Mutations in a minibinder directed at an anti-sigma factor antagonist

The target is an anti-sigma factor antagonist from Actinomycetes, possibly a single domain of the full protein. Its site spans helical surfaces and adjoining loops, with nonpolar, hydroxyl-bearing and charged side chains. All structures and binding effects here are computational judgments of a modelled interface, not measurements.

Target sequence: MDSIDGLSPTVRDSKDVPGSGLTIAADRTGGLVVLTVRGSIDILTVPQLADAVREAMSGVPAALIIDITAVDFLSSAGMAALVTAHENIAPTSRFGVVADGPATARPMRLVGLDETITIYSTVDEAAVEFAEERDDPYSA

Starting binder, 84 residues in three helices: MEEEKKIEKEIIKLLRRIDNFIENNFPSEEELQSFREEDREFWKEILSDDDPDEEEDKKKIRKAFLEFLKKEIDLMEESEKKKK

Co-folded model of the target and the binder:
Amino acid sequence: MDSIDGLSPTVRDSKDVPGSGLTIAADRTGGLVVLTVRGSIDILTVPQLADAVREAMSGVPAALIIDITAVDFLSSAGMAALVTAHENIAPTSRFGVVADGPATARPMRLVGLDETITIYSTVDEAAVEFAEERDDPYSA
Amino acid sequence: MEEEKKIEKEIIKLLRRIDNFIENNFPSEEELQSFREEDREFWKEILSDDDPDEEEDKKKIRKAFLEFLKKEIDLMEESEKKKK
């Protein structure tokens, strides 16, 4: 009966019209927030991503991951939103992007965003690294 | 060497300006669609080439991206002036 709500297929039941171009699901576990993003991140949809990040950061989690492995197009406006997310999150929390493949990770690396934003291949990889860093609770 | 790091830093700086413009301005629907189409066409061209010489491609791509971002920022700023 209890479905996996944070990463479940129910993310499509948002109030937006089907085919809106972007869906975002949040999963909060033990100080880690994972935003799972599906669809296209472009100038029409970046406000949805920015709002989701702002909401996720309201509790000041220890870490926030934006998982874009299910994104089929990451535009320049999408990269801009990720840079802004990094700059807004990094002062208080750990931040990373989970991306794999030609639609997301490759364009980020081609332009050099991986020098600023840590790109992980999977959520588990990021979570393990974040857990190791939290062994020192006073480390920034 | 250090010129390559300057290009990367400039790209980050221009991406910040674009995001700030999107958040703080109210572009018309026509302006949003024009940017979206140009942005998609830029990446469609870049990502269609599976050239194995990725290091040389990175230099060319970063310079082209920087020029693309500069052009889009100029268009955004010119459009904002017309709204006043």
């Amino acid at each position: 009966m209890d479905s996996i709500d944070g990463l479940s297929p129910t993310v499509r039941d948002s109030k937006d019209v089907p085919g809106s171009g972007l869906t975002i699901a949040a999963d909060r576990t033990g100080g880690l927030v994972v935003l799972t993003v599906r669809g296209s991140i472009d100038i029409l949809t970046v406000p949805q991503l920015a709002d989701a990040v702002r909401e996720a950061m309201s509790g000041v989690p220890a870490a926030l991951i934006i998982d874009i492995t299910a994104v089929d197009f990451l535009s320049s406006a999408g990269m801009a939103a990720l840079v802004t997310a990094h700059e807004n999150i990094a002062p208080t929390s750990r931040f990373g992007v989970v991306a794999d493949g030609p639609a997301t990770a490759r364009p980020m690396r081609l332009v050099g965003l991986d020098e600023t934003i840590t790109i992980y291949s999977t959520v588990d990889e990021a979570a393990v690294e974040f857990a190791e860093e939290r062994d020192d609770p006073y480390s920034a | 060497m250090e010129e390559e790091k300057k290009i990367e830093k400039e790209i980050i700086k221009l991406l910040r300006r674009i995001d700030n413009f999107i958040e703080n301005n109210f572009p018309s629907e026509e302006e949003l669609q024009s940017f979206r189409e140009e942005d998609r066409e830029f990446w469609k061209e870049i990502l269609s080439d599976d050239d194995p010489d990725e290091e040389e491609d990175k230099k060319k791509i970063r310079k082209a991206f920087l020029e693309f971002l500069k052009k889009e920022i100029d268009l955004m700023e010119e459009s904002e002036k017309k709204k006043k």

Each round mutates the running best, initially the starting binder, and is compared with it. Target residues are labelled as such; all others are the binder's.

1. The first round puts tyrosine in place of both Ile22 (against target Ile43 and Val46) and Glu23 (paired with target Arg54), asparagine in place of Ile61 (against target Leu110), and phenylalanine in place of Arg62 (hydrogen-bonded to the backbone of target Arg109 and Leu110). The set is predicted to impair binding severely. Phe62 keeps nonpolar contact but cannot donate hydrogen bonds, the salt bridge disappears, and positions 22 and 61 lose packing. Any of these losses could contribute.

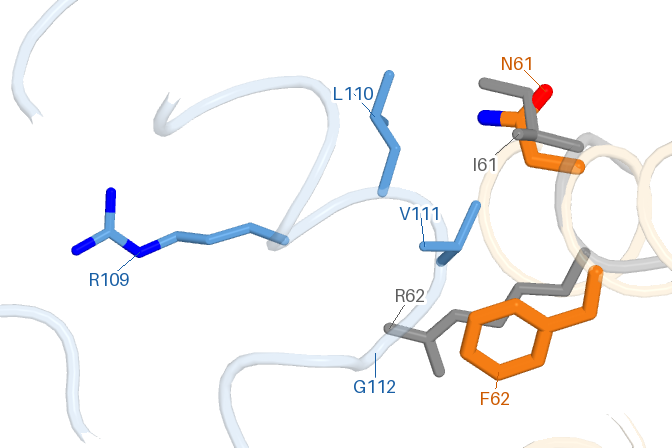
Phenylalanine in place of Arg62 and asparagine in place of Ile61 near target Arg109 to Gly112, with old side chains gray, new ones orange and target residues blue. Throughout, dashed lines are the polar contacts of just the one model drawn; some don't hold up in repeat predictions, and the text doesn't count them.

2. Phenylalanine goes in place of Ile22 and valine in place of Phe35, both touching target Ile43, with isoleucine in place of Arg36, which pairs with target Asp42. The result is a much poorer predicted binder. Ile36 packs along target Asp42 to Leu44 without compensating the acid, and Phe22 misses target Val46; both plausibly matter.

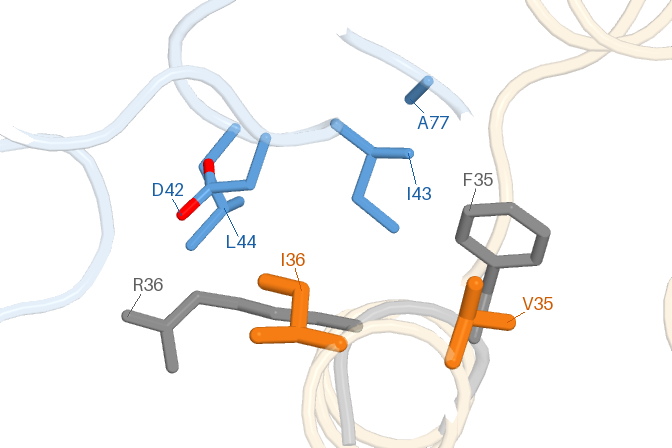
Isoleucine in place of Arg36 and valine in place of Phe35, near target Asp42, Ile43 and Leu44.

3. This round has isoleucine in place of Arg16 (paired with target Glu87), lysine in place of Asp19 (hydrogen-bonded to target Thr84), valine in place of Phe35 (on target Ile43) and tyrosine in place of Ile61 (on target Leu110). The combination is predicted to be strongly deleterious. Ile16 only grazes the target and Lys19 merely rests on target Thr84, suggesting that the first helix loses polar anchoring.

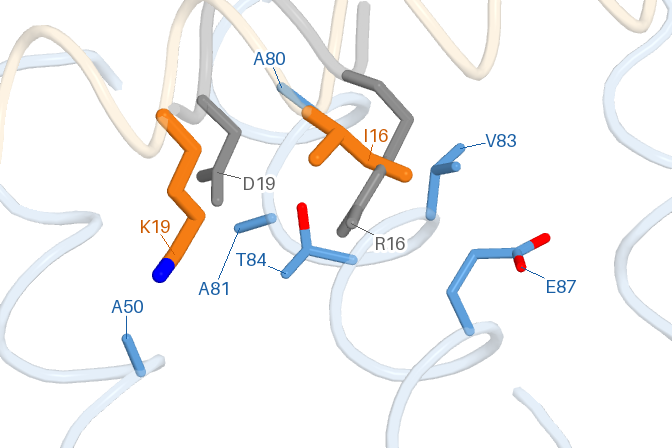
Isoleucine in place of Arg16 and lysine in place of Asp19, near target Val83, Thr84 and Glu87.

4. Serine is tried in place of Asp39, which hydrogen-bonds to target Ser75, Ser76 and Ala77. With it come methionine in place of Phe35 (on target Ile43), valine in place of Ile61 (on target Leu110) and alanine in place of the noncontacting Ser79. These mutations are expected to hurt. Ser39 touches only target Phe73, Trp43 loses its bond to target Ser76, and Val61 makes scant contact. The cost may be shared.

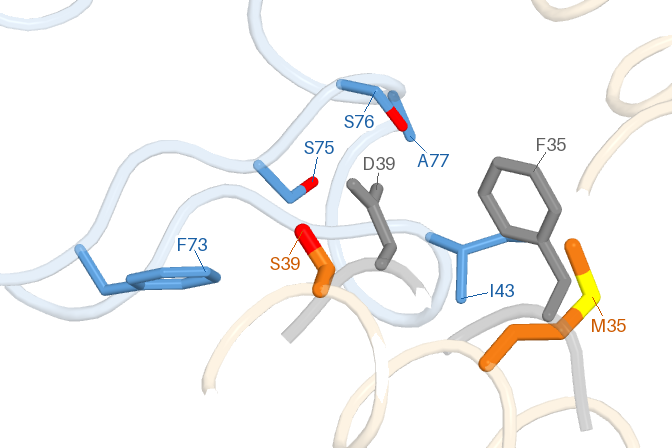
Serine in place of Asp39 and methionine in place of Phe35, near target Ile43, Phe73 and Ser75 to Ala77.

5. Aspartate stands in place of both Glu8 (near the like-charged target Glu115) and Glu23 (paired with target Arg54), phenylalanine in place of Ile11 (grazing target Val111), and methionine in place of Phe65 (on target Ser76 and Val111). This variant is a poorer predicted binder. Asp8 bonds to target Thr116, Phe11 meets target Ala80 and Met65 keeps the old partners. However, the pose shifts, the salt bridge opens and Leu15 leaves target Met79 and Val83, perhaps outweighing the gains.

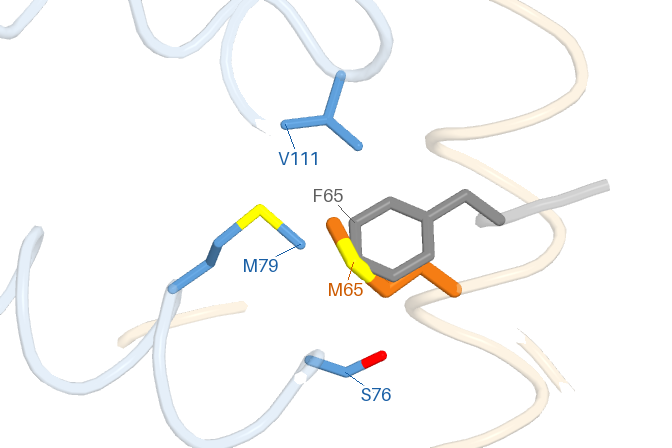
Methionine in place of Phe65, beside target Ser76, Met79 and Val111.

6. Histidine goes in place of Arg16 and Arg36, the partners of target Glu87 and Asp42, and alanine in place of Leu47, which lies on target Arg106 and Pro107. The round is predicted to impair binding. Both histidines pack, but being shorter and mostly uncharged they form no salt bridges, and Arg40 also releases target Asp42. Lost charge pairing and the sparse contact of Ala47 are likely causes.

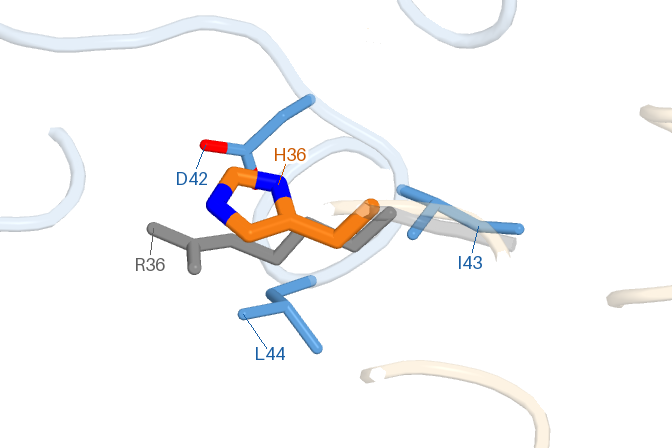
Histidine in place of Arg36, beside target Asp42, Ile43 and Leu44.

7. The mutations are arginine in place of Asp19 (on target Ala80 and Thr84), lysine in place of Leu32 (on target Ile43 and Leu44) and methionine in place of Phe65 (on target Ser76 and Val111). Together they are predicted to be deleterious. Lys32 keeps both partners, whereas Arg19 hardly engages and Met65 trades target Ser76 for Leu110. A long cation may suit the small, uncharged neighbours of position 19 poorly.

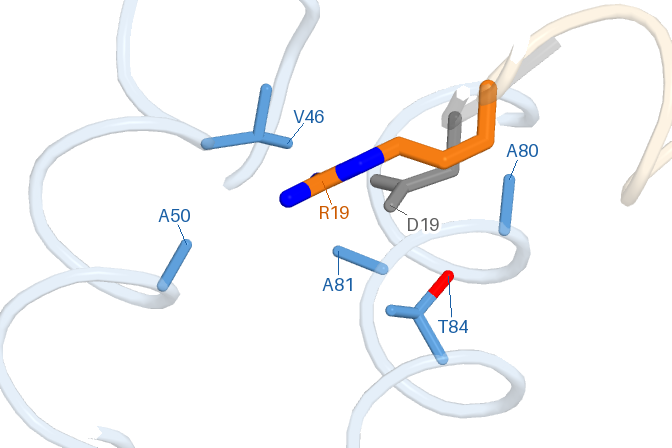
Arginine in place of Asp19, near target Ala80, Ala81 and Thr84.

8. Lysine is put in place of Leu15 (on target Met79, Ala80 and Val83), valine in place of Ile22 (on target Ile43 and Val46), alanine in place of Arg40 (paired with target Asp42) and leucine in place of Phe65 (on target Ser76 and Val111). The set is expected to hurt greatly. Lys15 moves toward target Ala81 and Thr84, Val22 loses contact and Ala40 cannot pair, although Leu65 keeps its partners. Introducing charge at a nonpolar patch probably contributes.

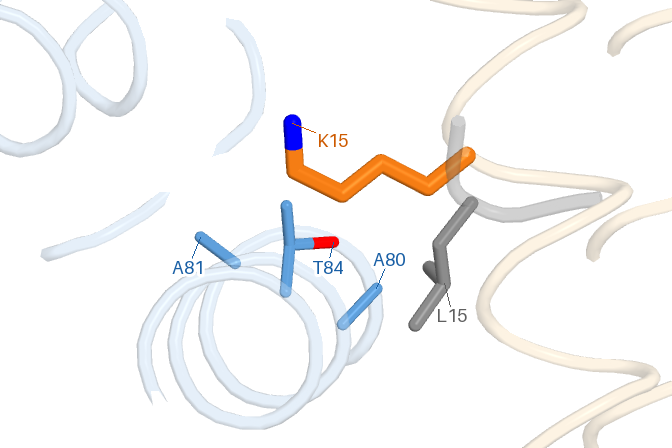
Lysine in place of Leu15 near target Ala80, Ala81 and Thr84, with the old binder superimposed on the new pose.

9. Valine appears in place of Ile18 (grazing target Ala80), glutamine in place of Asp19 (bonded to target Thr84) and alanine in place of Asp39 (bonded to target Ser75 to Ala77). The net effect is predicted to be neutral. Gln19 and Ala39 give up those hydrogen bonds, while Val18 and Ile22 gain packing on target Ala77. Either the packing compensates or the bonds matter less than their geometry suggests.

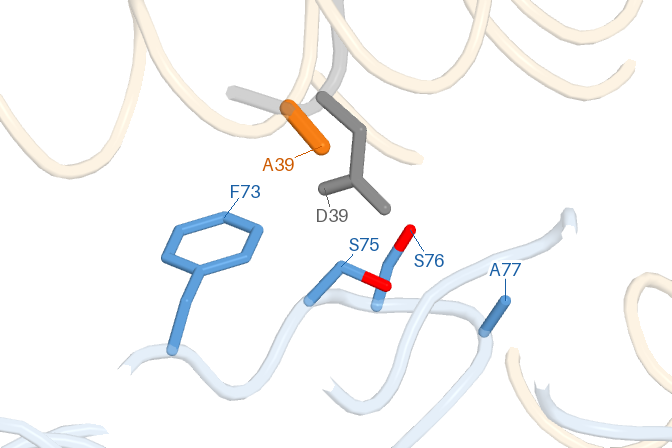
Alanine in place of Asp39, near target Phe73 and Ser75 to Ala77.

10. Tyrosine is tried in place of Asp19 (on target Ala80 and Thr84) and lysine in place of Leu32 (on target Ile43 and Leu44). Away from the interface are arginine in place of Lys5 and threonine in place of Phe26. The round is predicted to improve binding, and all four mutations enter the running best. Tyr19 spreads over target Val46, Ala50, Ala80, Ala81 and Thr84, while Lys32 keeps the old contacts. A broad ring filling space above small side chains is the likeliest explanation, though it is not tested alone.

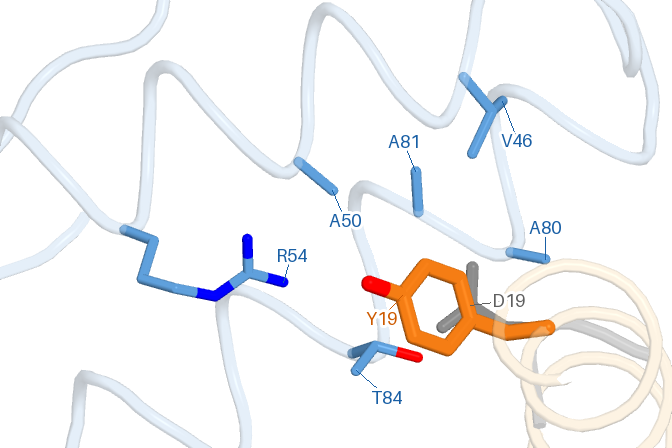
Tyrosine in place of Asp19, among target Val46, Ala50, Ala80, Ala81 and Thr84.

11. This round sets valine in place of Ile61, which touches target Leu110, along with arginine in place of Lys9 and glutamate in place of Lys81, neither in contact. Predicted binding is essentially unchanged, and the running best stays. Val61 still reaches target Leu110, so a slightly smaller aliphatic residue seems tolerable here.

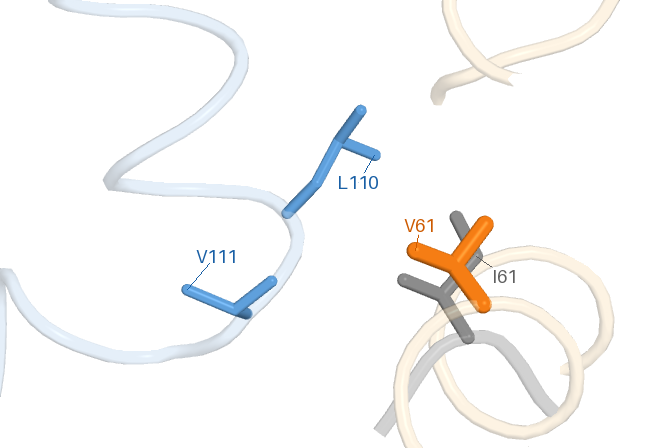
Valine in place of Ile61, beside target Leu110 and Val111.

12. Glutamate goes in place of Lys58 (on target Leu110), and tyrosine in place of Arg62 (bonded to the target backbone) and of Phe68 and Leu69 (both skimming target Ser76). The variant is a far poorer predicted binder. Tyr69 bonds to target Ser76 as Asp39 loses its bond to that side chain, and Glu58 and Tyr68 make no steady contact. Tyr62 packs without the backbone bonds, echoing round 1 and suggesting that a ring cannot do arginine's job.

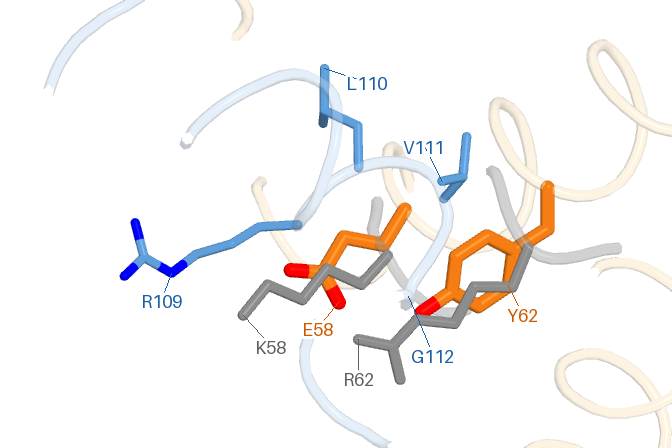
Tyrosine in place of Arg62 and glutamate in place of Lys58, near target Arg109 to Gly112.

13. Alanine is put in place of Glu8, which lies near target Glu115, with glutamine in place of Ser34 and leucine in place of Pro52, both without steady contact. The set is predicted to be beneficial and is carried forward whole. Ala8 settles against target Gly112 and Ile12 gains target Leu113. Leu52 and Glu54 pack on target Leu110, and Glu54 pairs with target Arg109. Relief of charge repulsion and a better-seated loop may both help, despite some contacts lost nearby.

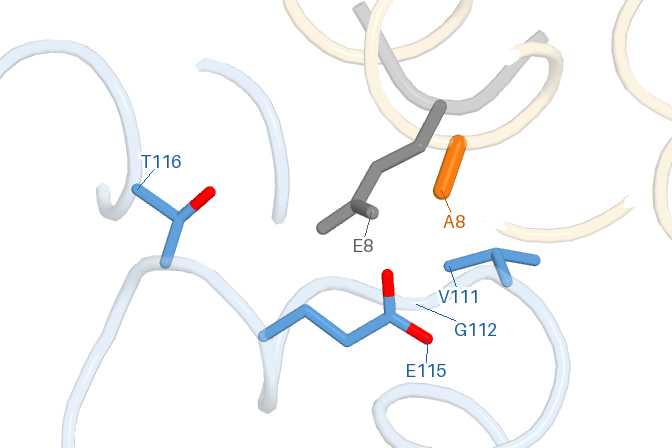
Alanine in place of Glu8, near target Gly112, Glu115 and Thr116.

14. The round tests asparagine in place of Tyr19 (spanning target Val46 to Thr84), threonine in place of Glu54 (paired with target Arg106 and Arg109) and tyrosine in place of Phe65 (on target Ser76, Met79 and Val111). It is expected to hurt. Asn19 and Tyr65 bond to target Thr84 and Ser76, respectively, but cover less nonpolar surface, and Thr54 disengages. The new bonds apparently do not repay the lost packing and salt bridges.

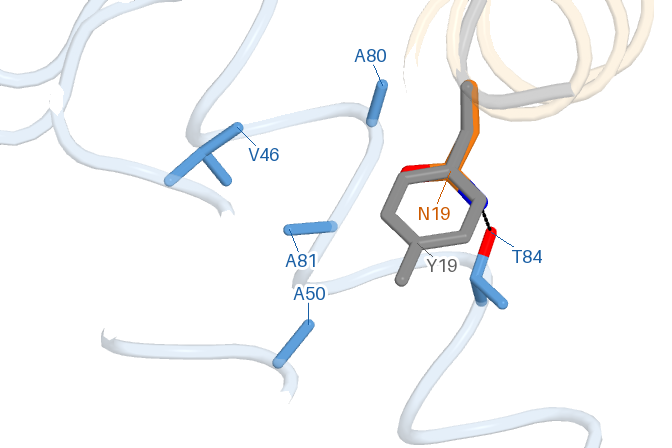
Asparagine in place of Tyr19, near target Val46, Ala80, Ala81 and Thr84.

15. Leucine returns in place of Lys32, on target Ile43 and Leu44, joined by leucine in place of Glu4 and glutamine in place of Glu72, both noncontacting. The mutations are predicted to impair binding. Leu32 keeps the same partners, so local contacts offer no explanation. Elsewhere, Ile22 leaves target Ala77 and Glu54 releases target Arg109.

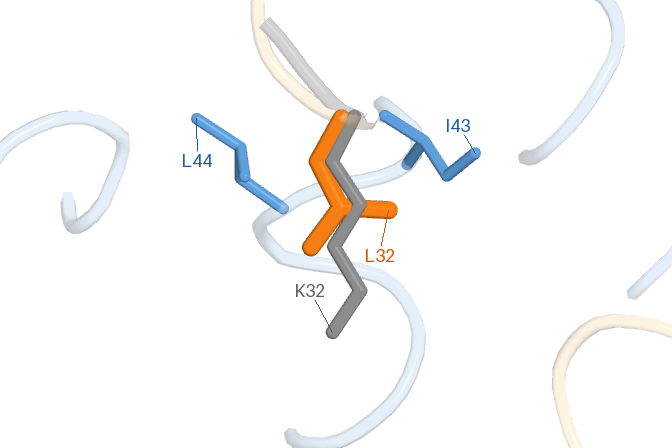
Leucine in place of Lys32, beside target Ile43 and Leu44.

16. Histidine stands in place of Tyr19 (reaching target Val46), and tryptophan in place of both Lys32 (on target Ile43 and Leu44) and Leu52 (on target Leu110). This combination is predicted to be highly deleterious. His19 bonds to target Thr84 but falls short of target Val46. Trp32 adds no partners and Trp52 leaves target Leu110, suggesting too little reach at position 19 and too much bulk at 52.

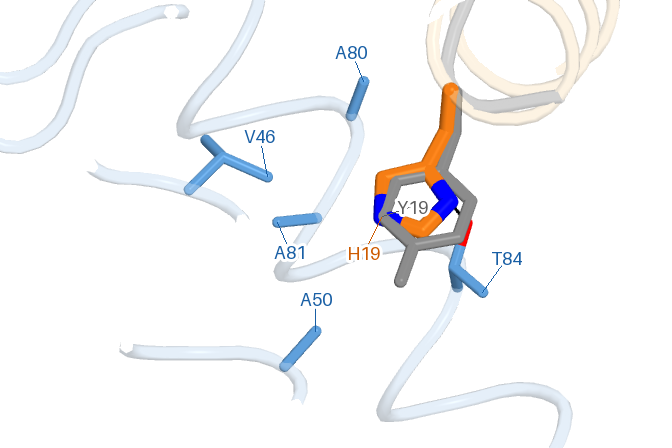
Histidine in place of Tyr19, near target Val46, Ala80, Ala81 and Thr84.

17. Arginine goes in place of both Leu15 (on target Met79 and Ala80) and Glu54 (paired with target Arg106 and Arg109), valine in place of Ile61 (on target Leu110) and methionine in place of Leu69 (skimming target Ser76). A much poorer predicted binder results. Arg15 pairs with target Glu87 but abandons target Met79, and Ala8 and Ile12 lose their packing. Val61 and Met69 make little or no contact. Arg54 detaches, plausibly repelled by the target's arginines.

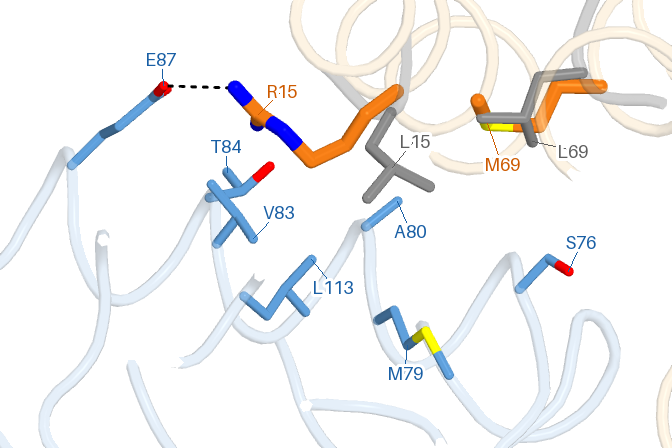
Arginine in place of Leu15 and methionine in place of Leu69, near target Ser76, Met79, Val83 and Glu87.

18. The mutations are glutamine in place of Ile12 (on target Val83 and Leu113), arginine in place of Pro27 (grazing target Ile43), asparagine in place of Asp39 (bonded to target Ser75 to Ala77) and isoleucine in place of Leu47 (on target Pro107). They are predicted to be neutral and are not kept. Gln12 bonds to target Gly112 and Thr116, Asn39 still bonds to target Ser76, and Ile47 meets target Phe73 and Pro102. The gains may offset weaker contact with target Val46 and Asp42.

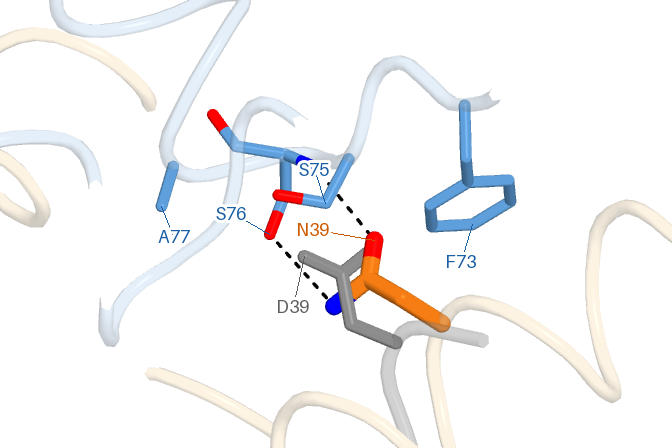
Asparagine in place of Asp39, near target Phe73 and Ser75 to Ala77.

19. Phenylalanine is tried in place of Ile61 (on target Leu110), histidine in place of Phe65 (on target Ser76, Met79 and Val111) and tryptophan in place of Leu69 (skimming target Ser76). The set is predicted to impair binding sharply. Phe61 and Trp69 gain contact, but His65 retains only target Val111, and packing by Ala8, Ile12 and Ile22 is lost in part or whole. Crowding, and polarity at position 65, may be responsible.

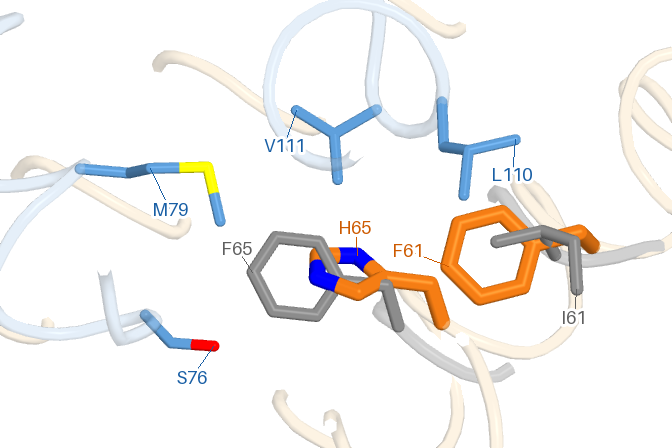
Histidine in place of Phe65 and phenylalanine in place of Ile61, near target Ser76, Met79, Leu110 and Val111.

The overall best is the round 13 design, which also carries the round 10 mutations. It is a far better predicted binder than the start, with a confidently modelled interface.

Final sequence: MEEERKIAKEIIKLLRRIYNFIENNTPSEEEKQQFREEDREFWKEILSDDDLDEEEDKKKIRKAFLEFLKKEIDLMEESEKKKK

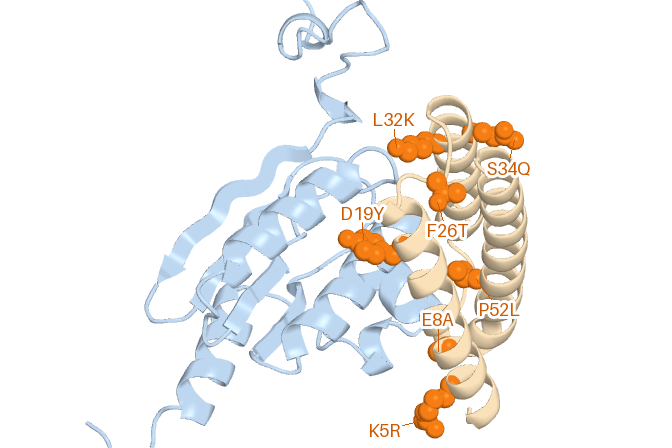
The final complex, with the target pale blue, the binder pale orange and side chains that differ from the start as orange spheres.

Because mutations came in groups, each positional preference is an inference. The predictions favor a nonpolar centre: Leu15 on target Met79 and Ala80, a large ring such as Tyr19 over target Val46, Ala80 and Ala81, and Phe65 on target Met79 and Val111 beside the unvaried Trp43. Ile22 and Phe35 cover target Ile43, while aliphatic residues at 52 and 61 suit target Leu110. Around this centre, the predictions favor a small uncharged residue at 8, lysine at 32, arginines at 16, 36 and 40 facing target Glu87 and Asp42, Glu54 facing target Arg106 and Arg109, and Arg62 bonding to the target backbone. Asp39 bonds to the target's serines but appears replaceable in some combinations. The predictions weigh against cations at 15 and 19, like charges near 8 and 54, aromatic rings at 22, 61 and 62, and trading nonpolar coverage for an isolated hydrogen bond at 19 or 65.